Binder helix mutations against the thiamine-phosphate synthase active face, trial by trial

Target, thiamine-phosphate synthase (possibly one domain of it): MSAFSLDPFYLIVDSADWLPRLLPCGVRLVQLRVKDREEAALRAEIARARDLCAAHGAQLVVNDYWQLAIDLSCDFVHLGQGDLDTADIAAIRAHGIRLGVSTHDAAELERALALAPDYVALGPIYPTLLKQMAFTPQGLEKIGVWKRRIGAIPLVAIGGLTPERARAALAAGADSACVVTDILRASEPEARAREWVEATDEKRLRTPRRSATPL
Starting binder, a 69-residue minibinder: RSPEGQIAEIAFDVEEYGSPESFLRAKRRARARVDRVLEEWAGDPEVVAILEEFREYLERYIEREERKQ

Co-folded model of the target and the binder:
Amino acid sequence: MSAFSLDPFYLIVDSADWLPRLLPCGVRLVQLRVKDREEAALRAEIARARDLCAAHGAQLVVNDYWQLAIDLSCDFVHLGQGDLDTADIAAIRAHGIRLGVSTHDAAELERALALAPDYVALGPIYPTLLKQMAFTPQGLEKIGVWKRRIGAIPLVAIGGLTPERARAALAAGADSACVVTDILRASEPEARAREWVEATDEKRLRTPRRSATPL
Amino acid sequence: RSPEGQIAEIAFDVEEYGSPESFLRAKRRARARVDRVLEEWAGDPEVVAILEEFREYLERYIEREERKQ
Repeated sequence: MSAFSLDPFYLIVDSADWLPRLLPCGVRLVQLRVKDREEAALRAEIARARDLCAAHGAQLVVNDYWQLAIDLSCDFVHLGQGDLDTADIAAIRAHGIRLGVSTHDAAELERALALAPDYVALGPIYPTLLKQMAFTPQGLEKIGVWKRRIGAIPLVAIGGLTPERARAALAAGADSACVVTDILRASEPEARAREWVEATDEKRLRTPRRSATPL
Repeated sequence: RSPEGQIAEIAFDVEEYGSPESFLRAKRRARARVDRVLEEWAGDPEVVAILEEFREYLERYIEREERKQ
């Protein structure tokens, strides 16, 4: 089994429009997570994100849309547990596409591991904006539990992270810290992205950089 | 699937990033998913209590936004 490493700073965006702003700030790993778009617009959005990421030497991860990832020659997808019910994992692998999978409990972790994923995600690590729900976040302790089970497979920590909390998640054993709202809802998203780069810089220095491909 | 995992997925989907139009659509989707999980776990009072609070939050948001239209 070959070693695979993931950039320790993992951004999720809901639109390719973020990429011209945030890729220059040092984002090297980004998921495009688009909902509620018609197929033609969705295909165009993914193609644009693919080209922008390639131009900046960044890794794109396409959320959900594994058939479009195949059609558009993207090389990395992320699937949630519900997506696993219908996804053709063999087709994804036959096209050389890497796979990340969300997990929230031990049963979901075992399901994900049966697919030989390229990363596993665990969340929420910290409380999120919907604090009214009584369920406890996973906590830093679960990072160690997951990492012991998955071994060399990269672990992505997500949920309630800030730069300081990203440092804590990485110190607890996560291979990558994932962010959405701390950057996308920041008063100055570009400045916040640079803070995230700084917070993850030590681990990032050991992660190979992708070559840029001009648009 | 555990109720914790299902609730975590729904809660992630209602995080407010993007446009106001997307927030309303996300909360409508979440309400439908909460109703399905409520049906599945109707025999567990702790799960029901959590999901009813979540549904009340979603319904209040949706009602408020629909009045604006």

The target is an enzyme of vitamin B1 synthesis. The site on it mixes a greasy patch (L129, L130, M133, F135, I158, V180) with charged residues: D14, D36 and E108 are acidic, R33, K35, R37 and R185 basic. Every structure here is a model and every verdict on binding comes from a predicted interface, so nothing below has been measured.

In the starting model, binder helix 1 runs across the middle of the site. Its E4 and I7 pack on target F135, F12 lies against R33, I158 and V180, and D13 pairs with R33. At the front end, binder R1 forms a salt bridge with E108. In the loop after helix 1, Y17 touches D14, V180, T181, L184 and R185. Helix 2 offers R25 and R29 to D36, and helix 3 leans I50, F54 and Y57 on the greasy patch. Each trial changes two binder residues of the template, meaning the running best, and the pair is kept only if the prediction favors it.

Trial 1 is R1H with G5A. Following R1H and G5A, the target is predicted to be bound far better than by the template, so both carry forward. R1, in the front loop, gives up its packing on Q81 and its salt bridge with E108, and H1 makes only slight contact there. A5, in helix 1, touches H104, D105 and E108 lightly, much as G5 did. The gains lie further along: A11 now packs on L130, and E15 hydrogen-bonds through its side chain to the backbone of T128 and through its own backbone to T181. Alanine favors a helix more than glycine does, which may help, but the pair was tested together.

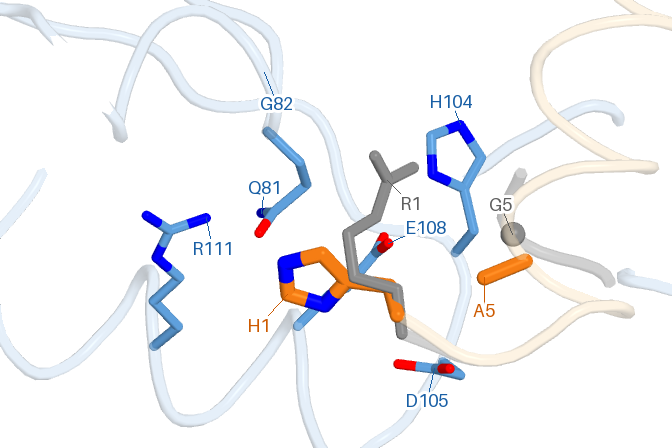
R1H and G5A beside target residues Q81, H104, D105 and E108, with the old side chains gray, the new ones orange and the target's residues blue. Here and below, any dashes link polar atoms that lie close in one sampled model; the discussion ignores those that don't recur across predictions.

Trial 2 is A5L with Y17L. For A5L and Y17L, the model expects binding to fall a long way, and the template stays. A5 has only light contacts with H104, D105 and E108, while Y17 packs on R185 and its backbone hydrogen-bonds to T181. The variant has no reliable placement, so its new contacts can't be read. One possible reason is that L5 puts greasy bulk beside polar and charged target residues.

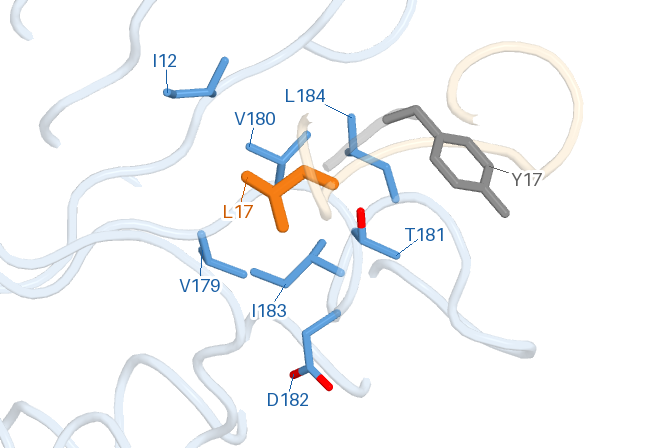
Y17L laid onto the earlier design's pose, near target residues V180, T181 and L184.

Trial 3 is F12R with E15D. Swap in F12R and E15D and the binder ends up, by prediction, far weaker than the template. Both sites are in helix 1. F12 packs on I158; E15 packs on P127, T128 and L129, and its side chain hydrogen-bonds to the backbone of T128 and L129. The model can't place the variant with confidence. A charged R12 against greasy I158 is a plausible problem, though E15D could be just as much to blame.

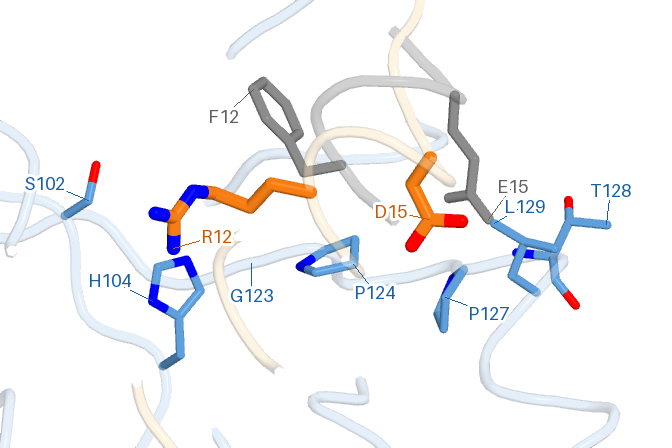
F12R and E15D laid onto the earlier design's pose, near target residues P124, P127, T128 and L129.

Trial 4 is R25N with R64K. If R25N and R64K are made, the binder is expected to bind the target far worse, so neither is kept. In helix 2, R25 hydrogen-bonds to the backbone of D36, with R37's like charge close by; N25 only grazes D36. In helix 3, R64 had a slight contact with Q132 and K64 has no steady one. Elsewhere A11 loses L129, and S19 loses its hydrogen bond to D14. Removing a positive charge beside acidic D36 probably costs something.

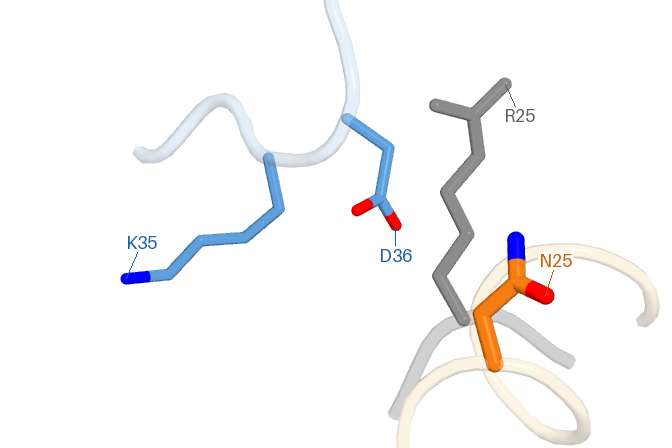
R25N beside target residues K35 and D36.

Trial 5 is H1R with F12W. The H1R and F12W variant's affinity probably sinks far below the template's. Yet the contacts at both sites look richer: R1 packs on Q81 and regains the salt bridge with E108, and W12 reaches I12, R33, I158 and V180 where F12 had only I158. The losses are elsewhere, as A11 leaves L129 and Y57 leaves Q132 and M133. Tryptophan's extra size may disturb the fit of the helix, but the contacts don't settle it.

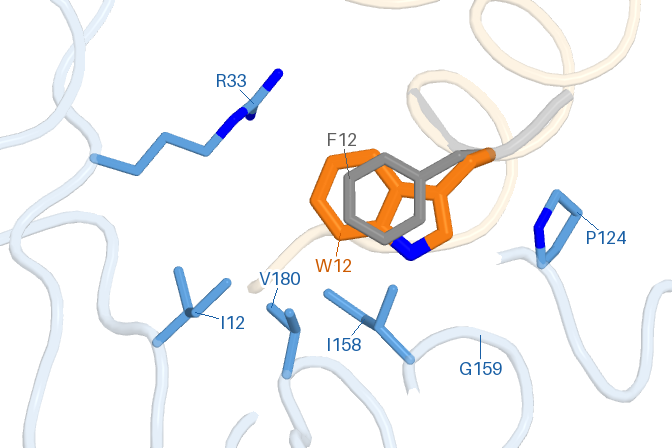
F12W beside target residues I12, R33, I158 and V180.

Trial 6 is H1Y with E15M. In the H1Y and E15M variant, recognition of the target is predicted to be much poorer than in the template. H1 touches Q81, E108 and R111 only lightly, whereas E15 holds the backbone of T128 and L129. No dependable pose comes back for the variant. Methionine is close to glutamate in length but has no charge and is a poor hydrogen-bonding partner, so losing those side-chain bonds is a likely factor.

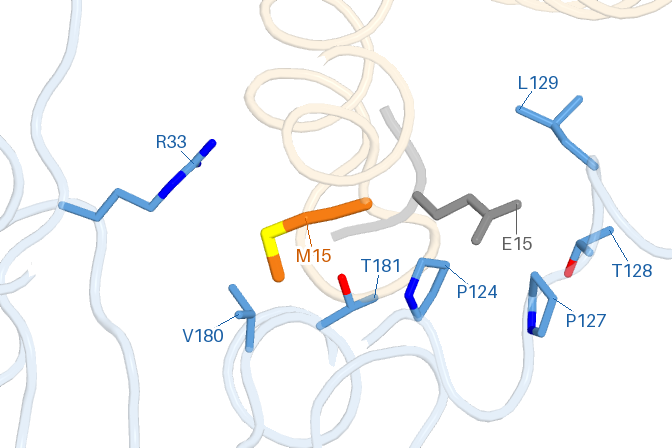
E15M laid onto the earlier design's pose, near target residues P127, T128 and L129.

Trial 7 is E15D with P20I. Following E15D and P20I, the target is predicted to be bound far worse than by the template. P20, at the start of helix 2, packs on R185, and E15 has the contacts already described. Again the new pose is too uncertain to read. Aspartate keeps the charge but is shorter, so it may not reach the T128 and L129 backbone. E15D has now done badly with two different partners, which is suggestive but doesn't isolate it.

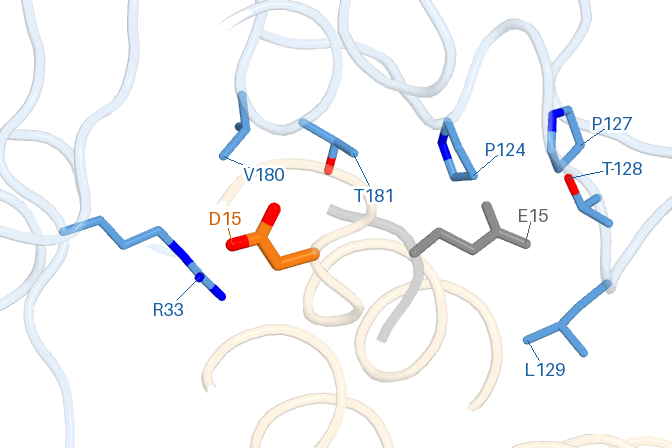
E15D laid onto the earlier design's pose, near target residues P127, T128 and L129.

Trial 8 is A11G with S22V. For A11G and S22V, the model expects binding to fall sharply, and the template is unchanged. A11, in helix 1, packs on L129 and L130; S22, in helix 2, packs on D14 and hydrogen-bonds to it. The variant's pose isn't trustworthy enough to list contacts. Valine's side chain can't hydrogen-bond to D14, and that is a fair guess at part of the loss.

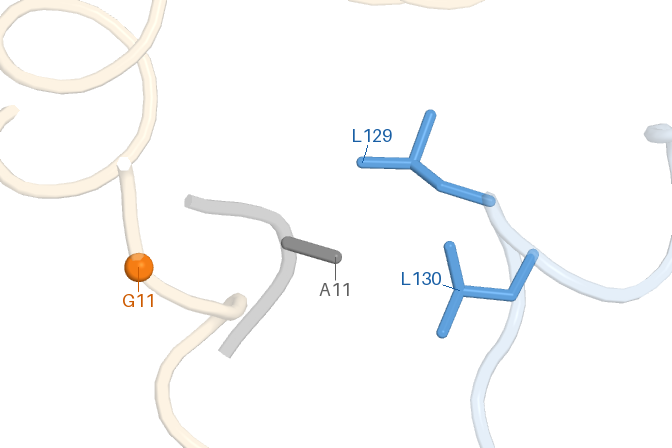
A11G laid onto the earlier design's pose, near target residues L129 and L130.

Trial 9 is A8W with Y17F. Swap in A8W and Y17F and the binder ends up much weaker in the prediction. A8, in helix 1, packs on H104; W8 turns instead to P124, T128 and L130. Y17 loses its backbone hydrogen bond to T181 and its packing on R185, and F17 packs on D14 and V180. A11 also leaves L129, and P20 leaves R185. A side chain as large as tryptophan may push its neighbors out of place.

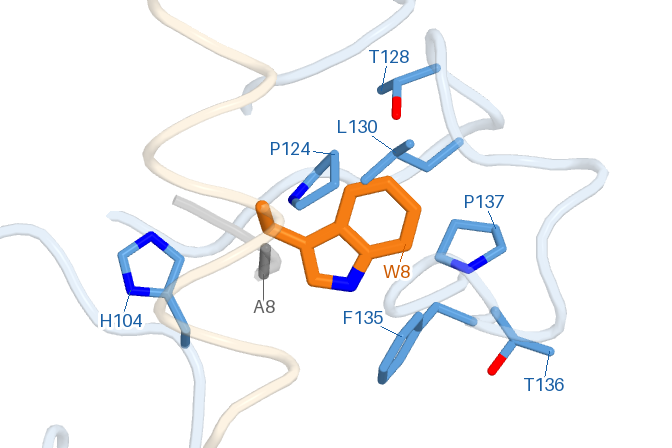
A8W beside target residues H104, P124, T128 and L130.

Trial 10 is E15S with Y57S. If E15S and Y57S are made, the binder is expected to bind the target far worse than the template does. Y57, in helix 3, packs on Q132 and M133, and its side chain hydrogen-bonds to the backbone of Q132. With both sites cut down to serine, the model finds no pose it trusts. Serine is small and uncharged, so it probably can't replace either residue's contacts.

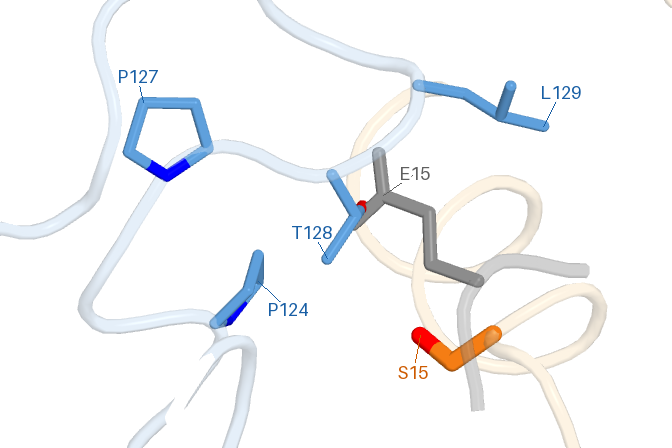
E15S beside target residues P127, T128 and L129.

Trial 11 is P3Y with Y57H. The P3Y and Y57H variant's affinity probably rises above the template's, and both mutations carry forward. P3, early in helix 1, has no steady target contact, while Y3 packs on F135. H57 keeps Q132, now with a hydrogen bond to the residue itself, but gives up M133. Nearby, I7 gains L130 and E53 gains M133. Aromatic Y3 against aromatic F135 is a sensible source of the gain, though Y57H may share in it.

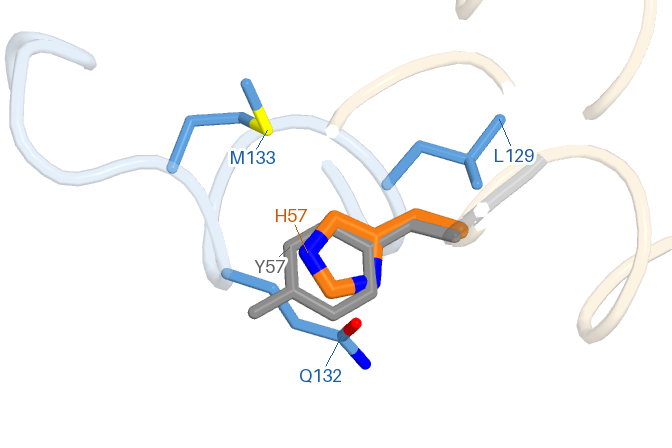
Y57H beside target residues L129, Q132 and M133.

Trial 12 is E15Y with E53K. In the E15Y and E53K variant, recognition of the target is predicted to be much poorer. E15 still holds the T128 and L129 backbone in the template, and E53, in helix 3, packs on M133. The variant can't be placed reliably. Tyrosine is bulkier than glutamate and lacks its charge, so it probably can't stand in for E15.

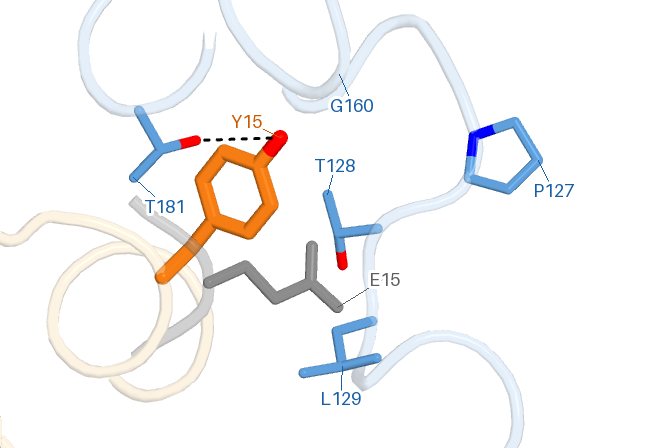
E15Y beside target residues P127, T128, L129 and T181.

Trial 13 is E4R with E9K. Following E4R and E9K, the target is predicted to be bound far worse than by the template. R4 still packs on F135 and adds a hydrogen bond to the backbone of A134. K9 leaves H104, pairs with D64 and D83, and sits near K35's like charge. The whole binder shifts, and S2's hydrogen bond to D105 and Y3's packing on F135 are lost. Reversing two charges in one helix probably favors this other pose.

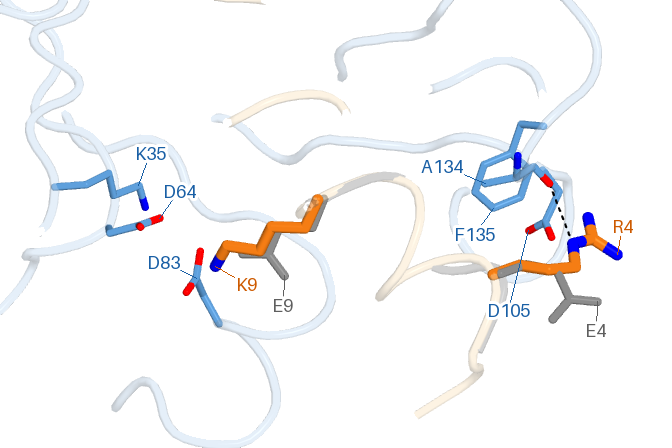
E4R and E9K in the new pose with the old binder laid over it, near target residues K35, D64, D83, A134 and F135.

Trial 14 is H1R with A11V. For H1R and A11V, the model expects binding to rise, and both join the template. H1 was packing on Q81 with a hydrogen bond to E108; R1 keeps the packing and has a salt bridge with E108. V11 still covers L129 and L130 and adds P124 and P127. Y3 loses its contact with F135. Valine's extra greasy bulk suits this patch, though the return of R1 may also contribute.

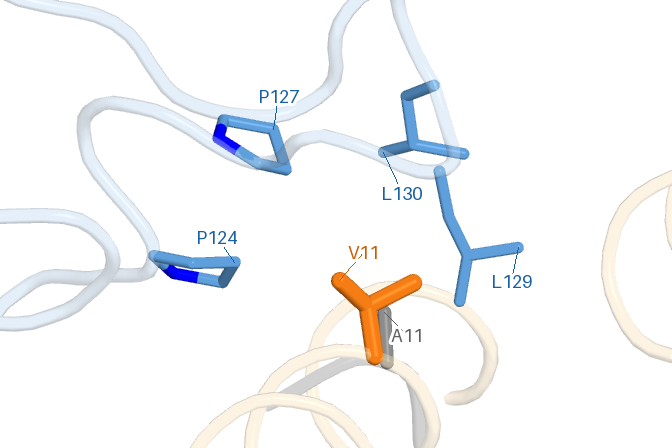
A11V beside target residues P124, P127, L129 and L130.

Trial 15 is V11M with E53Y. Swap in V11M and E53Y and the binder ends up weaker than the template, by prediction. M11 keeps L129 and L130 but loses P124 and P127. Y53 still packs on M133 and gains a side-chain hydrogen bond to the backbone of Q132, while E15 loses its packing on L129. Methionine is longer and more flexible than valine, so it may fill this spot less neatly.

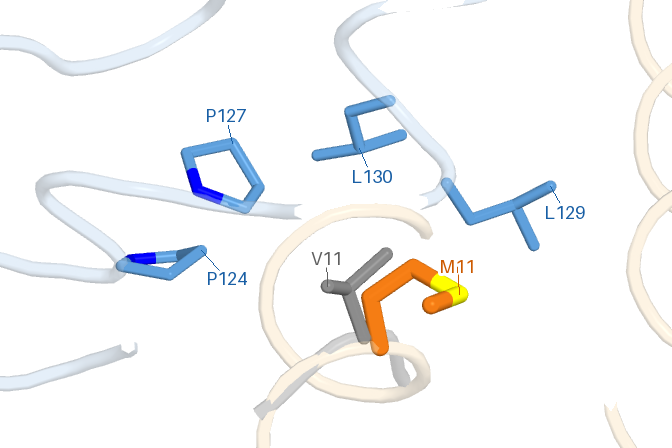
V11M beside target residues P124, P127, L129 and L130.

The overall best is therefore the trial 14 variant, predicted to bind far better than the starting design. It differs from the start by P3Y, G5A, A11V and Y57H, since position 1 went to histidine and came back to arginine.

Best design: RSYEAQIAEIVFDVEEYGSPESFLRAKRRARARVDRVLEEWAGDPEVVAILEEFREHLERYIEREERKQ

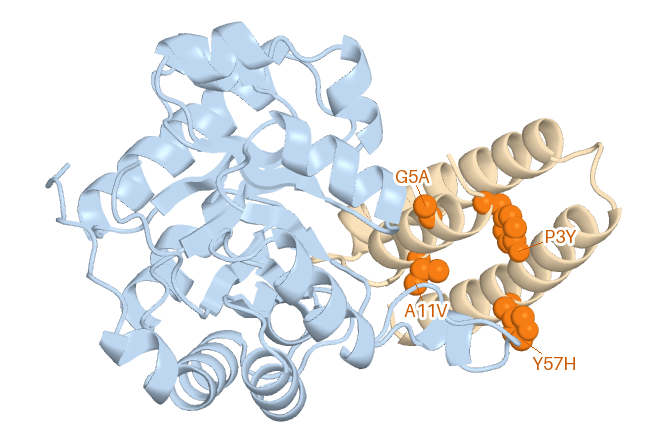
The whole final complex, with the target pale blue, the binder pale orange and the side chains that differ from the start as orange spheres.

What does this target want from a binder? The predictions most consistently favor glutamate at 15, where it can hold the backbone of T128 and L129. Aspartate, methionine, serine and tyrosine all came out far worse there, though always alongside a second mutation. At 11 they favor a compact greasy side chain against P124, P127, L129 and L130: valine did better than alanine, while glycine and methionine did worse, again in pairs. Phenylalanine at 12 is the safer choice beside I158, since arginine and tryptophan both came with large losses.

Around the edges, keep Y17 and S22 near D14, T181 and R185, and a positive residue at 25 near D36. Position 1 is more tolerant: histidine and arginine both appear in improved designs, and arginine can pair with E108. Alanine at 5, tyrosine at 3 and histidine at 57 all came in with gains, but none was tested alone. Avoid bulk at 5 and 8, and be wary of reversing the charges at 4 and 9, which came with a shifted pose. Richer contacts at one residue are no guarantee, as F12W shows, so check what the rest of the interface loses.